User: The target is a TF-B3 domain-containing protein from Arachis, possibly just one domain of it, and the binder is a 64-residue minibinder.

Target: MPSLANFRFFKFIIPNMDNQIRMPTALSNLVRETMSNPIEISTTNGQSWSISWGVEEEHPHRIVFTGGWRDFCKHYHLRISSMLLLSYHQPKFFYVAIHGTSFCEINYGR

Starting binder: MSAIERIIAKLRELSKNSDVKVVIDGKDDAVIFDRKTGKQVEPKRILEIIDRAAKRVEEEEAAQ

Co-folded model of the target and the binder:
């Protein structure tokens, strides 16, 4: 099986994503047995977040980020139509670029 | 239909007749592959594709 060095996808923020967010089925199928828990999420300017996750019991068993996700959303003021561009770097971290409603990357501040 | 849902629908249409394949898992996310190479497109190209789709939706709504 070829090694996946990066898996890239984007997500729009829609209602009811403030406490949890689901990963794509394609990513979940590849990594749910190997991904670190908690997982580290790093913004493009180097801020780091520890996020716990689980796997849905129902098919297709998607990975769901849960613990820590609400704090991440509050810190960056994620709103409906915000967009996340994510790259998974196995086995232990995601890079995330956060884009506002104009699709410009946000100012990550403090 | 929300603006996000319209953009996702536009991306699904784009997948049918273009050099990219867009795999969509619901209303809110996608993975984009280059059909020629079979590999995921680079982040800059993802942003360009999304921006183009969003502009197309705006243009179609303005024409209504």
């Amino acid at each position: 099986m070829p090694s996946l060095a990066n898996f890239r996808f984007f997500k729009f923020i829609i209602p009811n994503m403030d406490n949890q967010i689901r990963m794509p089925t394609a990513l979940s199928n590849l990594v749910r047995e190997t991904m670190s828990n908690p997982i580290e999420i790093s913004t493009t300017n180097g801020q780091s977040w520890s996020i716990s996750w689980g796997v849905e019991e129902e098919h297709p068993h998607r990975i769901v980020f849960t613990g820590g996700w609400r704090d991440f959303c509050k810190h960056y003021h994620l709103r409906i139509s915000s967009m996340l561009l994510l790259s998974y770097h196995q086995p232990k971290f995601f890079y995330v670029a956060i884009h506002g409603t104009s699709f410009c990357e946000i100012n990550y501040g403090r | 239909m929300s603006a996000i849902e319209r953009i996702i629908a536009k991306l699904r249409e784009l997948s049918k007749n273009s050099d990219v394949k867009v795999v969509i898992d619901g209303k809110d996310d996608a993975v984009i592959f280059d059909r020629k190479t079979g590999k995921q497109v680079e982040p800059k190209r993802i942003l360009e594709i999304i921006d183009r789709a969003a502009k197309r939706v705006e243009e179609e709504e303005a024409a209504q």

How does the binder sit?

Expert: Its second strand pairs with a target strand, with backbone hydrogen bonds from binder Asp28 and Ala30 to target Phe12 and Phe10. Both binder helices lay hydrophobic side chains over those rings, and the second extends to target Met83, Leu85, His99 and Phe103. Polar binder residues meet target Arg8, Lys11, Thr25 and Arg62. All structures and outcomes here are computed rather than measured, so real binding may differ.

User: Say what Asp29Gly does to the interaction with the target.

Expert: It is predicted to tighten it greatly, and this mutant becomes the parent sequence. Binder Asp29, in the second strand, forms salt bridges with target Lys11 and Arg62, whereas glycine only grazes Phe10 and Lys11. Meanwhile, binder Asp25 gains a salt bridge to Arg62 and binder Ile8 reaches Phe10. Removing the side chain may let the neighbors settle better.

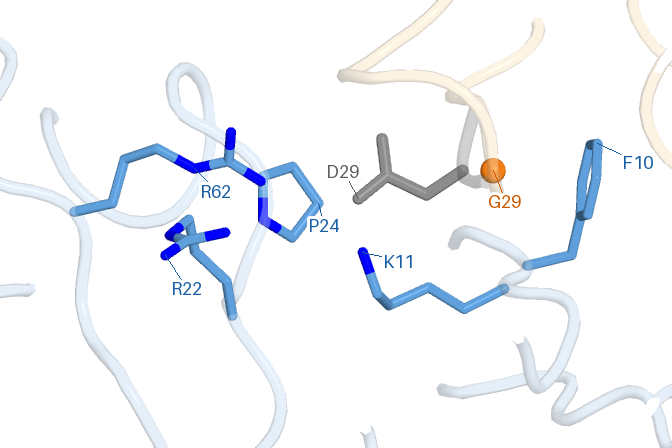
Asp29Gly near target Phe10, Lys11 and Arg62, with the old side chain gray, the new one orange and target residues blue. Each close-up shows one of several predicted models, with close polar atoms joined by dashes; only those that persist from model to model count as bonds in the text.

User: What does Asp51Lys do to the binder's affinity for the target?

Expert: It raises predicted affinity, so Lys51 joins the parent sequence. In the second helix, aspartate hardly reaches target Phe103, while lysine rests against it. Its longer carbon chain probably suits the ring better, even though binder Leu47 loses touch with target Leu85.

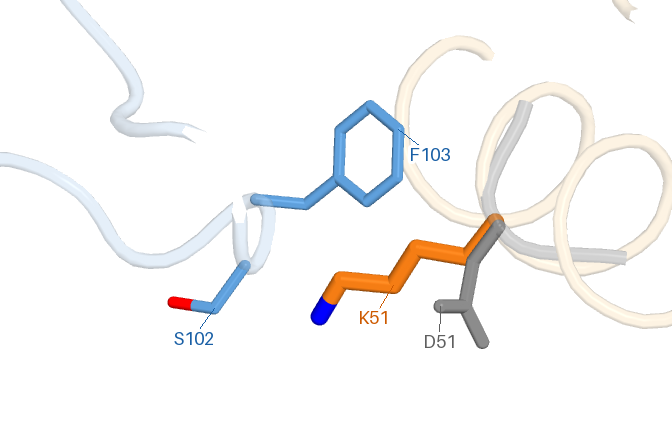
Asp51Lys beside target Ser102 and Phe103.

User: Quick sanity check on Val31Leu: gain, loss, or wash?

Expert: A predicted wash, so Val31 stays. This second-strand valine touches target Phe7, and leucine reaches Phe9 as well. Either hydrophobic side chain seems adequate.

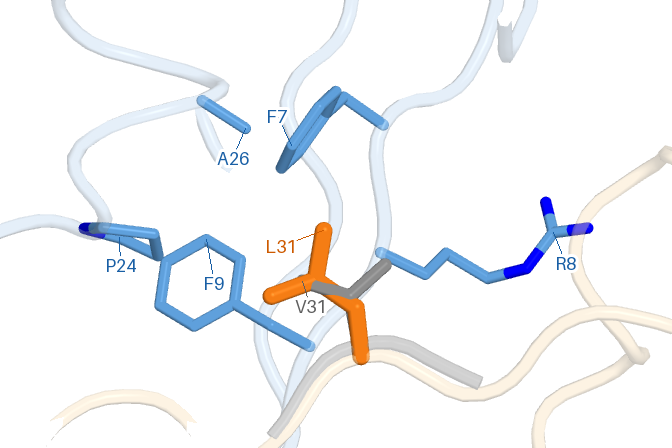
Val31Leu near target Phe7, Arg8 and Phe9.

User: Does Ile4Asp + Lys51Val leave binding unchanged?

Expert: No, predicted binding drops sharply, and neither mutation is kept. In the parent sequence, first-helix Ile4 nestles against target Phe12, Ile14 and Ser81, and Lys51 meets target Phe103. The mutant cannot be placed reliably, so its contacts are unknown. A charge on that largely hydrophobic patch is a plausible cause, but valine is also a poorer helix former than lysine and could contribute.

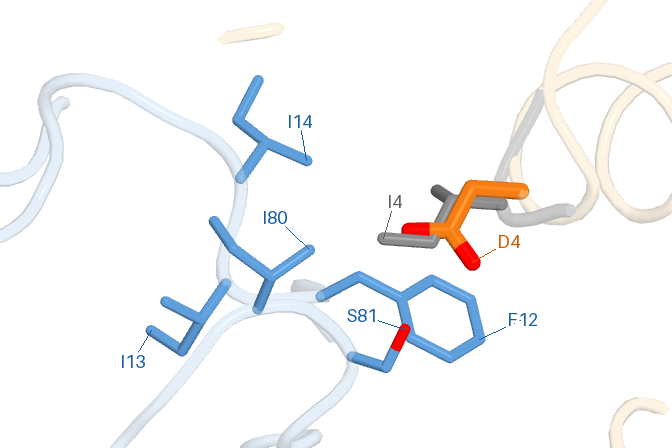
Ile4Asp, overlaid on the parent sequence's pose, near target Phe12, Ile14 and Ser81.

User: What happens to binding of the target when the binder carries Asp28Ala + Ile46Ala?

Expert: Predicted binding deteriorates, and the parent sequence stands. Ala28 keeps the backbone bond to target Phe12 but gives up aspartate's salt bridge with Lys11 and its contact with Met17. In the second helix, binder Ile46 covers target Phe10 and Leu85, while alanine makes no lasting contact. Either loss could explain the decline.

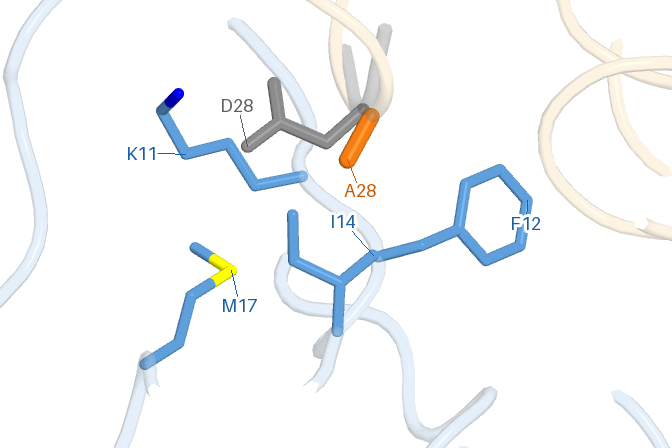
Asp28Ala among target Lys11, Phe12, Ile14 and Met17.

User: Say what Lys27Asn does to the interaction with the target.

Expert: Nothing notable; the modelled interaction holds, and Lys27 remains. This binder loop residue leans on target Ile14. The shorter asparagine lets that contact go, which suggests it contributes little.

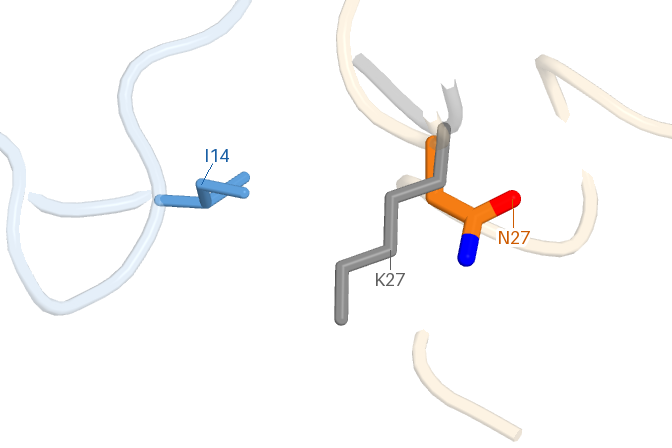
Lys27Asn next to target Ile14.

User: What does Ala30Trp + Leu47Thr do to the binder's affinity for the target?

Expert: It lowers expected affinity a great deal, so both are discarded. Binder Ala30 lies against target Phe10 and bonds to its backbone; tryptophan loses that bond and only skims Phe9 and Phe10. In the second helix, threonine trades leucine's contact with target His99 for glancing ones. The first helix also loses contacts with target Phe10, Phe12 and Ile14. The bulky ring may pry the strands apart, though its effect cannot be separated from threonine's.

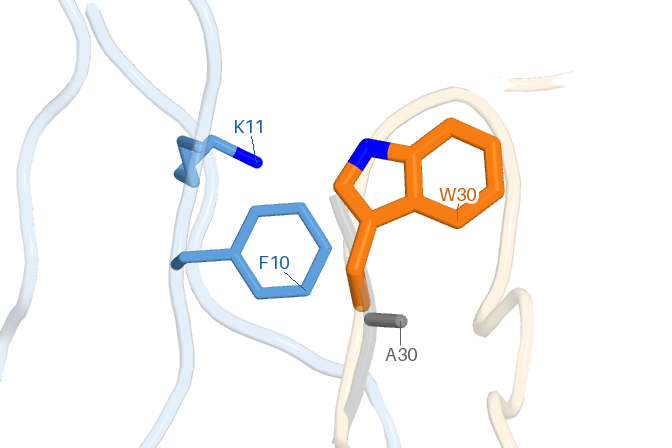
Ala30Trp by target Phe10 and Lys11.

User: Quick sanity check on Glu42Gln: gain, loss, or wash?

Expert: A wash in the predictions, and Glu42 is retained. In the current parent sequence this loop residue only brushes target Arg8, as does glutamine, so its charge appears to matter little.

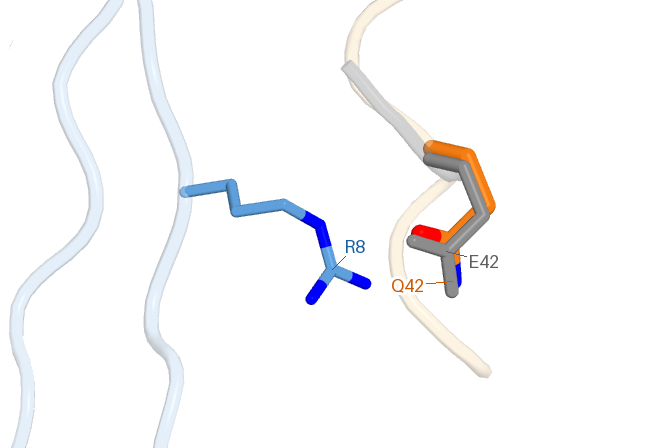
Glu42Gln near target Arg8.

User: Does Asp28Ile + Gln40Trp leave binding unchanged?

Expert: No, computed binding goes down, and the pair is dropped. Ile28 preserves the backbone bond to target Phe12 and contacts with Ile14 and Met17, but cannot form the Lys11 salt bridge. In the binder's loop, Gln40 is hydrogen-bonded to target Arg8. Tryptophan loses those bonds and reaches toward the target's N-terminus, touching Pro2 and Asn6 and bonding to the backbone of Ser3 and Ala5. Binder Ile4 and Ile46 also shed hydrophobic contacts. The new contacts apparently fail to compensate, but this mutant cannot show which mutation is responsible.

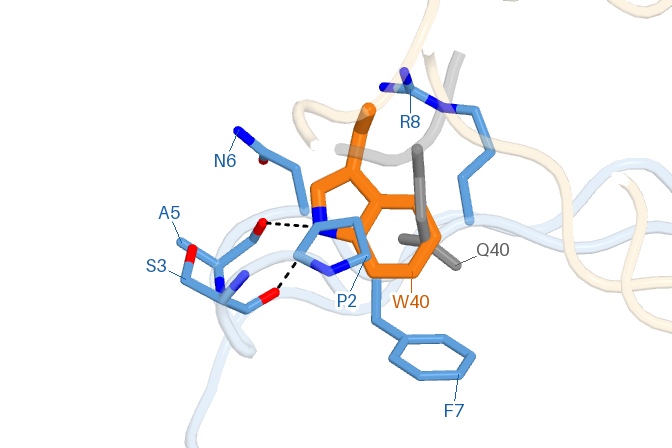
Gln40Trp along target Pro2, Ser3, Ala5, Asn6, Phe7 and Arg8.

User: What happens to binding of the target when the binder carries Ala30Gly?

Expert: Binding is predicted to improve, and Gly30 enters the parent sequence. Glycine gives up alanine's contact with target Phe10 but keeps the backbone hydrogen bond. Binder Asp25 gains hydrogen bonds to target Thr25 while losing a salt bridge to Lys11. Together with the tryptophan mutant, this suggests that position 30 has little room and works mainly through its backbone.

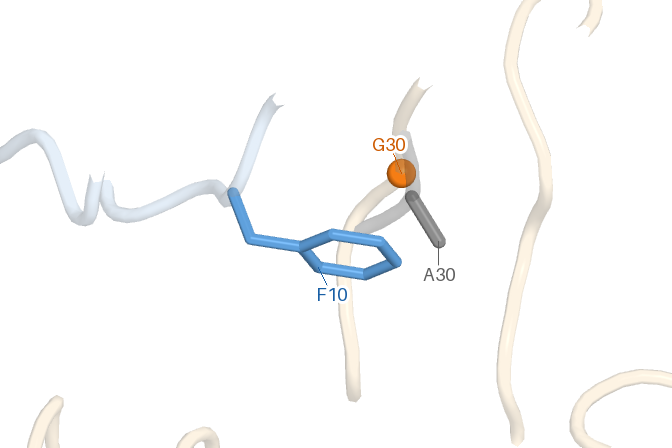
Ala30Gly beside target Phe10.

User: Say what Asp25Glu does to the interaction with the target.

Expert: The predicted interaction stays about the same, so Asp25 stays too. From the binder's first strand, either acid touches target Pro24, hydrogen-bonds to Thr25 and forms a salt bridge with Arg62. The site seems to accommodate both lengths.

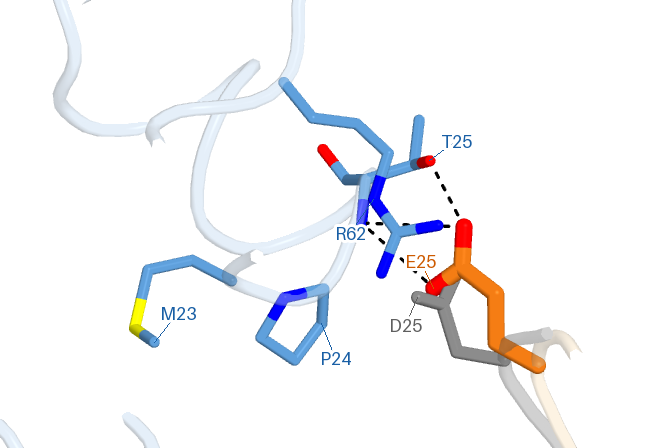
Asp25Glu near target Pro24, Thr25 and Arg62.

User: What does Ile4Tyr do to the binder's affinity for the target?

Expert: Nothing meaningful; computed affinity holds steady, and Ile4 is kept. Tyrosine retains the contacts with target Phe12 and Ile14, spreads to Pro15 and Ile80, and bonds through its backbone to Ser81. There is apparently room for a ring, but the contacts do not explain why it brings no gain.

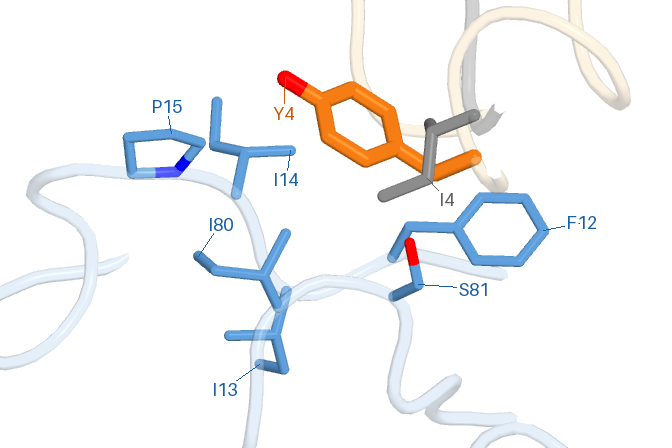
Ile4Tyr among target Phe12, Ile14, Pro15, Ile80 and Ser81.

User: Quick sanity check on Pro43Leu + Ile49Thr: gain, loss, or wash?

Expert: A predicted gain, and both pass into the parent sequence. Early in the second helix, binder Pro43 touches only target Arg8, while leucine also reaches Leu85 and Leu86. Binder Ile46 gains contacts with target Arg8 and Phe9. Neither residue at binder position 49 touches the target consistently. Better hydrophobic coverage by leucine is a reasonable explanation, but neither mutation is tested alone.

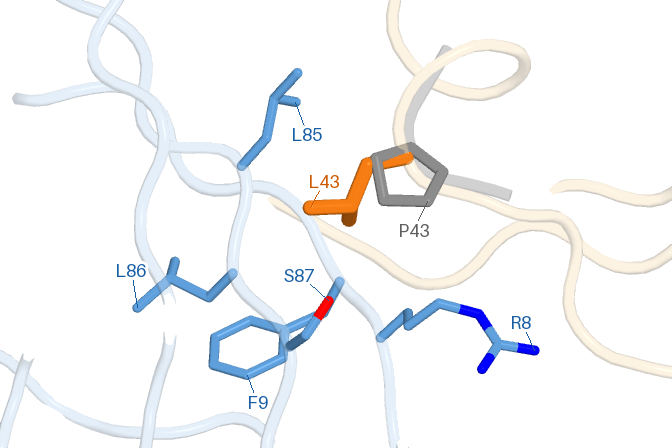
Pro43Leu near target Arg8, Leu85 and Leu86.

User: Does Ile4Val leave binding unchanged?

Expert: Yes, predicted binding is essentially unchanged, and the parent sequence keeps isoleucine. Valine meets the same target residues, Phe12, Ile14 and Ser81. Given the tyrosine result, this position seems to tolerate a range of sizes as long as the side chain offers a nonpolar surface.

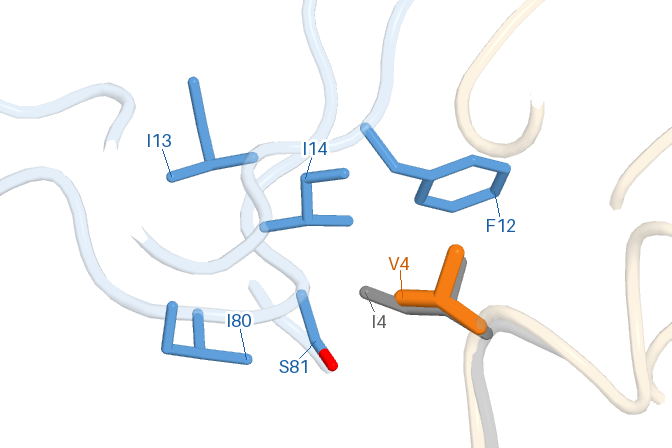
Ile4Val against target Phe12, Ile14 and Ser81.

User: What happens to binding of the target when the binder carries Gln40Trp alone?

Expert: Binding is expected to deteriorate, so Gln40 remains. Tryptophan still touches target Phe7 and adds Pro2 and Ser3, but glutamine's hydrogen bonds to Arg8 vanish, along with the one from binder Val41's backbone. That network probably anchors the loop better than contacts with the target's N-terminus do. Tryptophan could therefore account for the earlier decline alongside Asp28Ile, leaving that mutation's own effect unresolved.

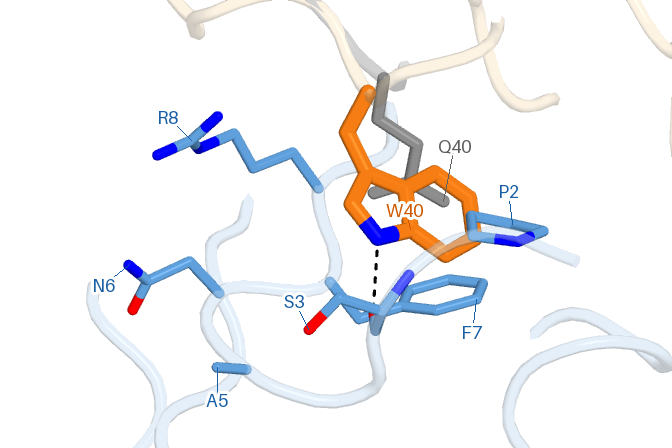
Gln40Trp near target Pro2, Ser3, Phe7 and Arg8.

User: Say what Lys51Tyr does to the interaction with the target.

Expert: The modelled interaction hardly changes, and Lys51 stays. Both side chains lie against target Phe103. Since both fare better than the starting aspartate by implication, reaching that ring may matter more than carrying a positive charge.

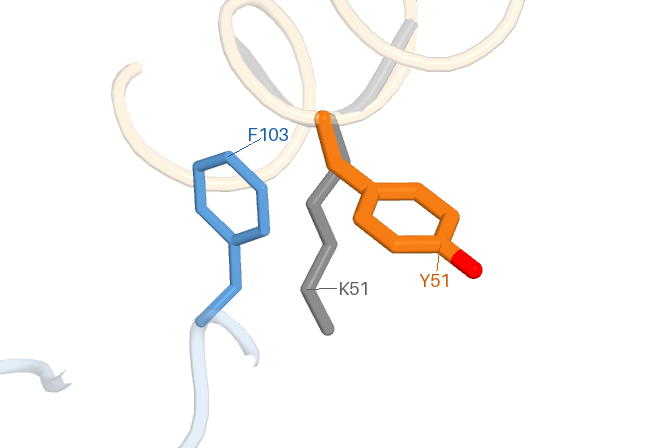
Lys51Tyr beside target Phe103.

User: Which design comes out best overall?

Expert: The one carrying Asp29Gly + Ala30Gly + Pro43Leu + Ile49Thr + Asp51Lys. It is predicted to bind far better than the starting design, and its interface is modelled with confidence.

Final binder: MSAIERIIAKLRELSKNSDVKVVIDGKDGGVIFDRKTGKQVELKRILETIKRAAKRVEEEEAAQ

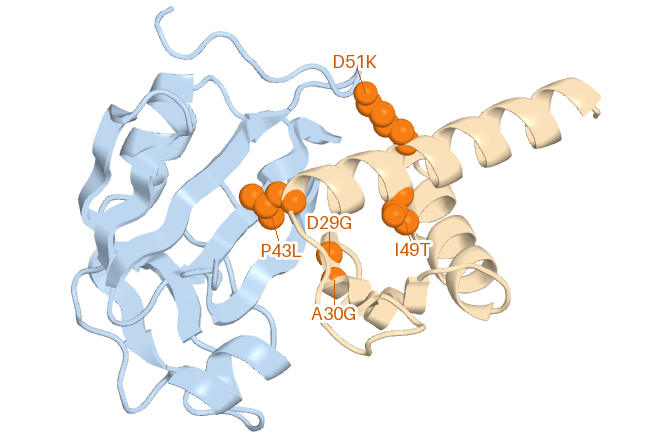
The final complex, with the target pale blue, the binder pale orange and side chains that differ from the start as orange spheres.

User: What does this target want from a binder?

Expert: The predictions favor a strand paired with the backbone of target Phe10 and Phe12, with glycine at binder positions 29 and 30. Around it, they favor hydrophobic cover: binder Ile4, Ile7 and Ile8 over target Phe12; Leu11, Ile32, Ile46 and Ile50 over Phe10; and Leu43, Ile46 and Leu47 over Leu85. Binder position 51 does well with a side chain long enough to reach target Phe103.

At the edges, the favored design has an acid at binder position 25 for target Thr25 and Arg62, Asp28 for target Lys11, and Gln40 for target Arg8. The changes tried at binder positions 27, 31 and 42 make little predicted difference.

The clearest thing to avoid is tryptophan at binder position 40. On evidence from paired mutations only, the predictions also caution against a charge at position 4, valine at 51, bulk at 30, removing the acid at 28, and shrinking 46 or 47. Extra contacts alone do not ensure better predicted binding, especially when they displace hydrogen bonds to the target's strand.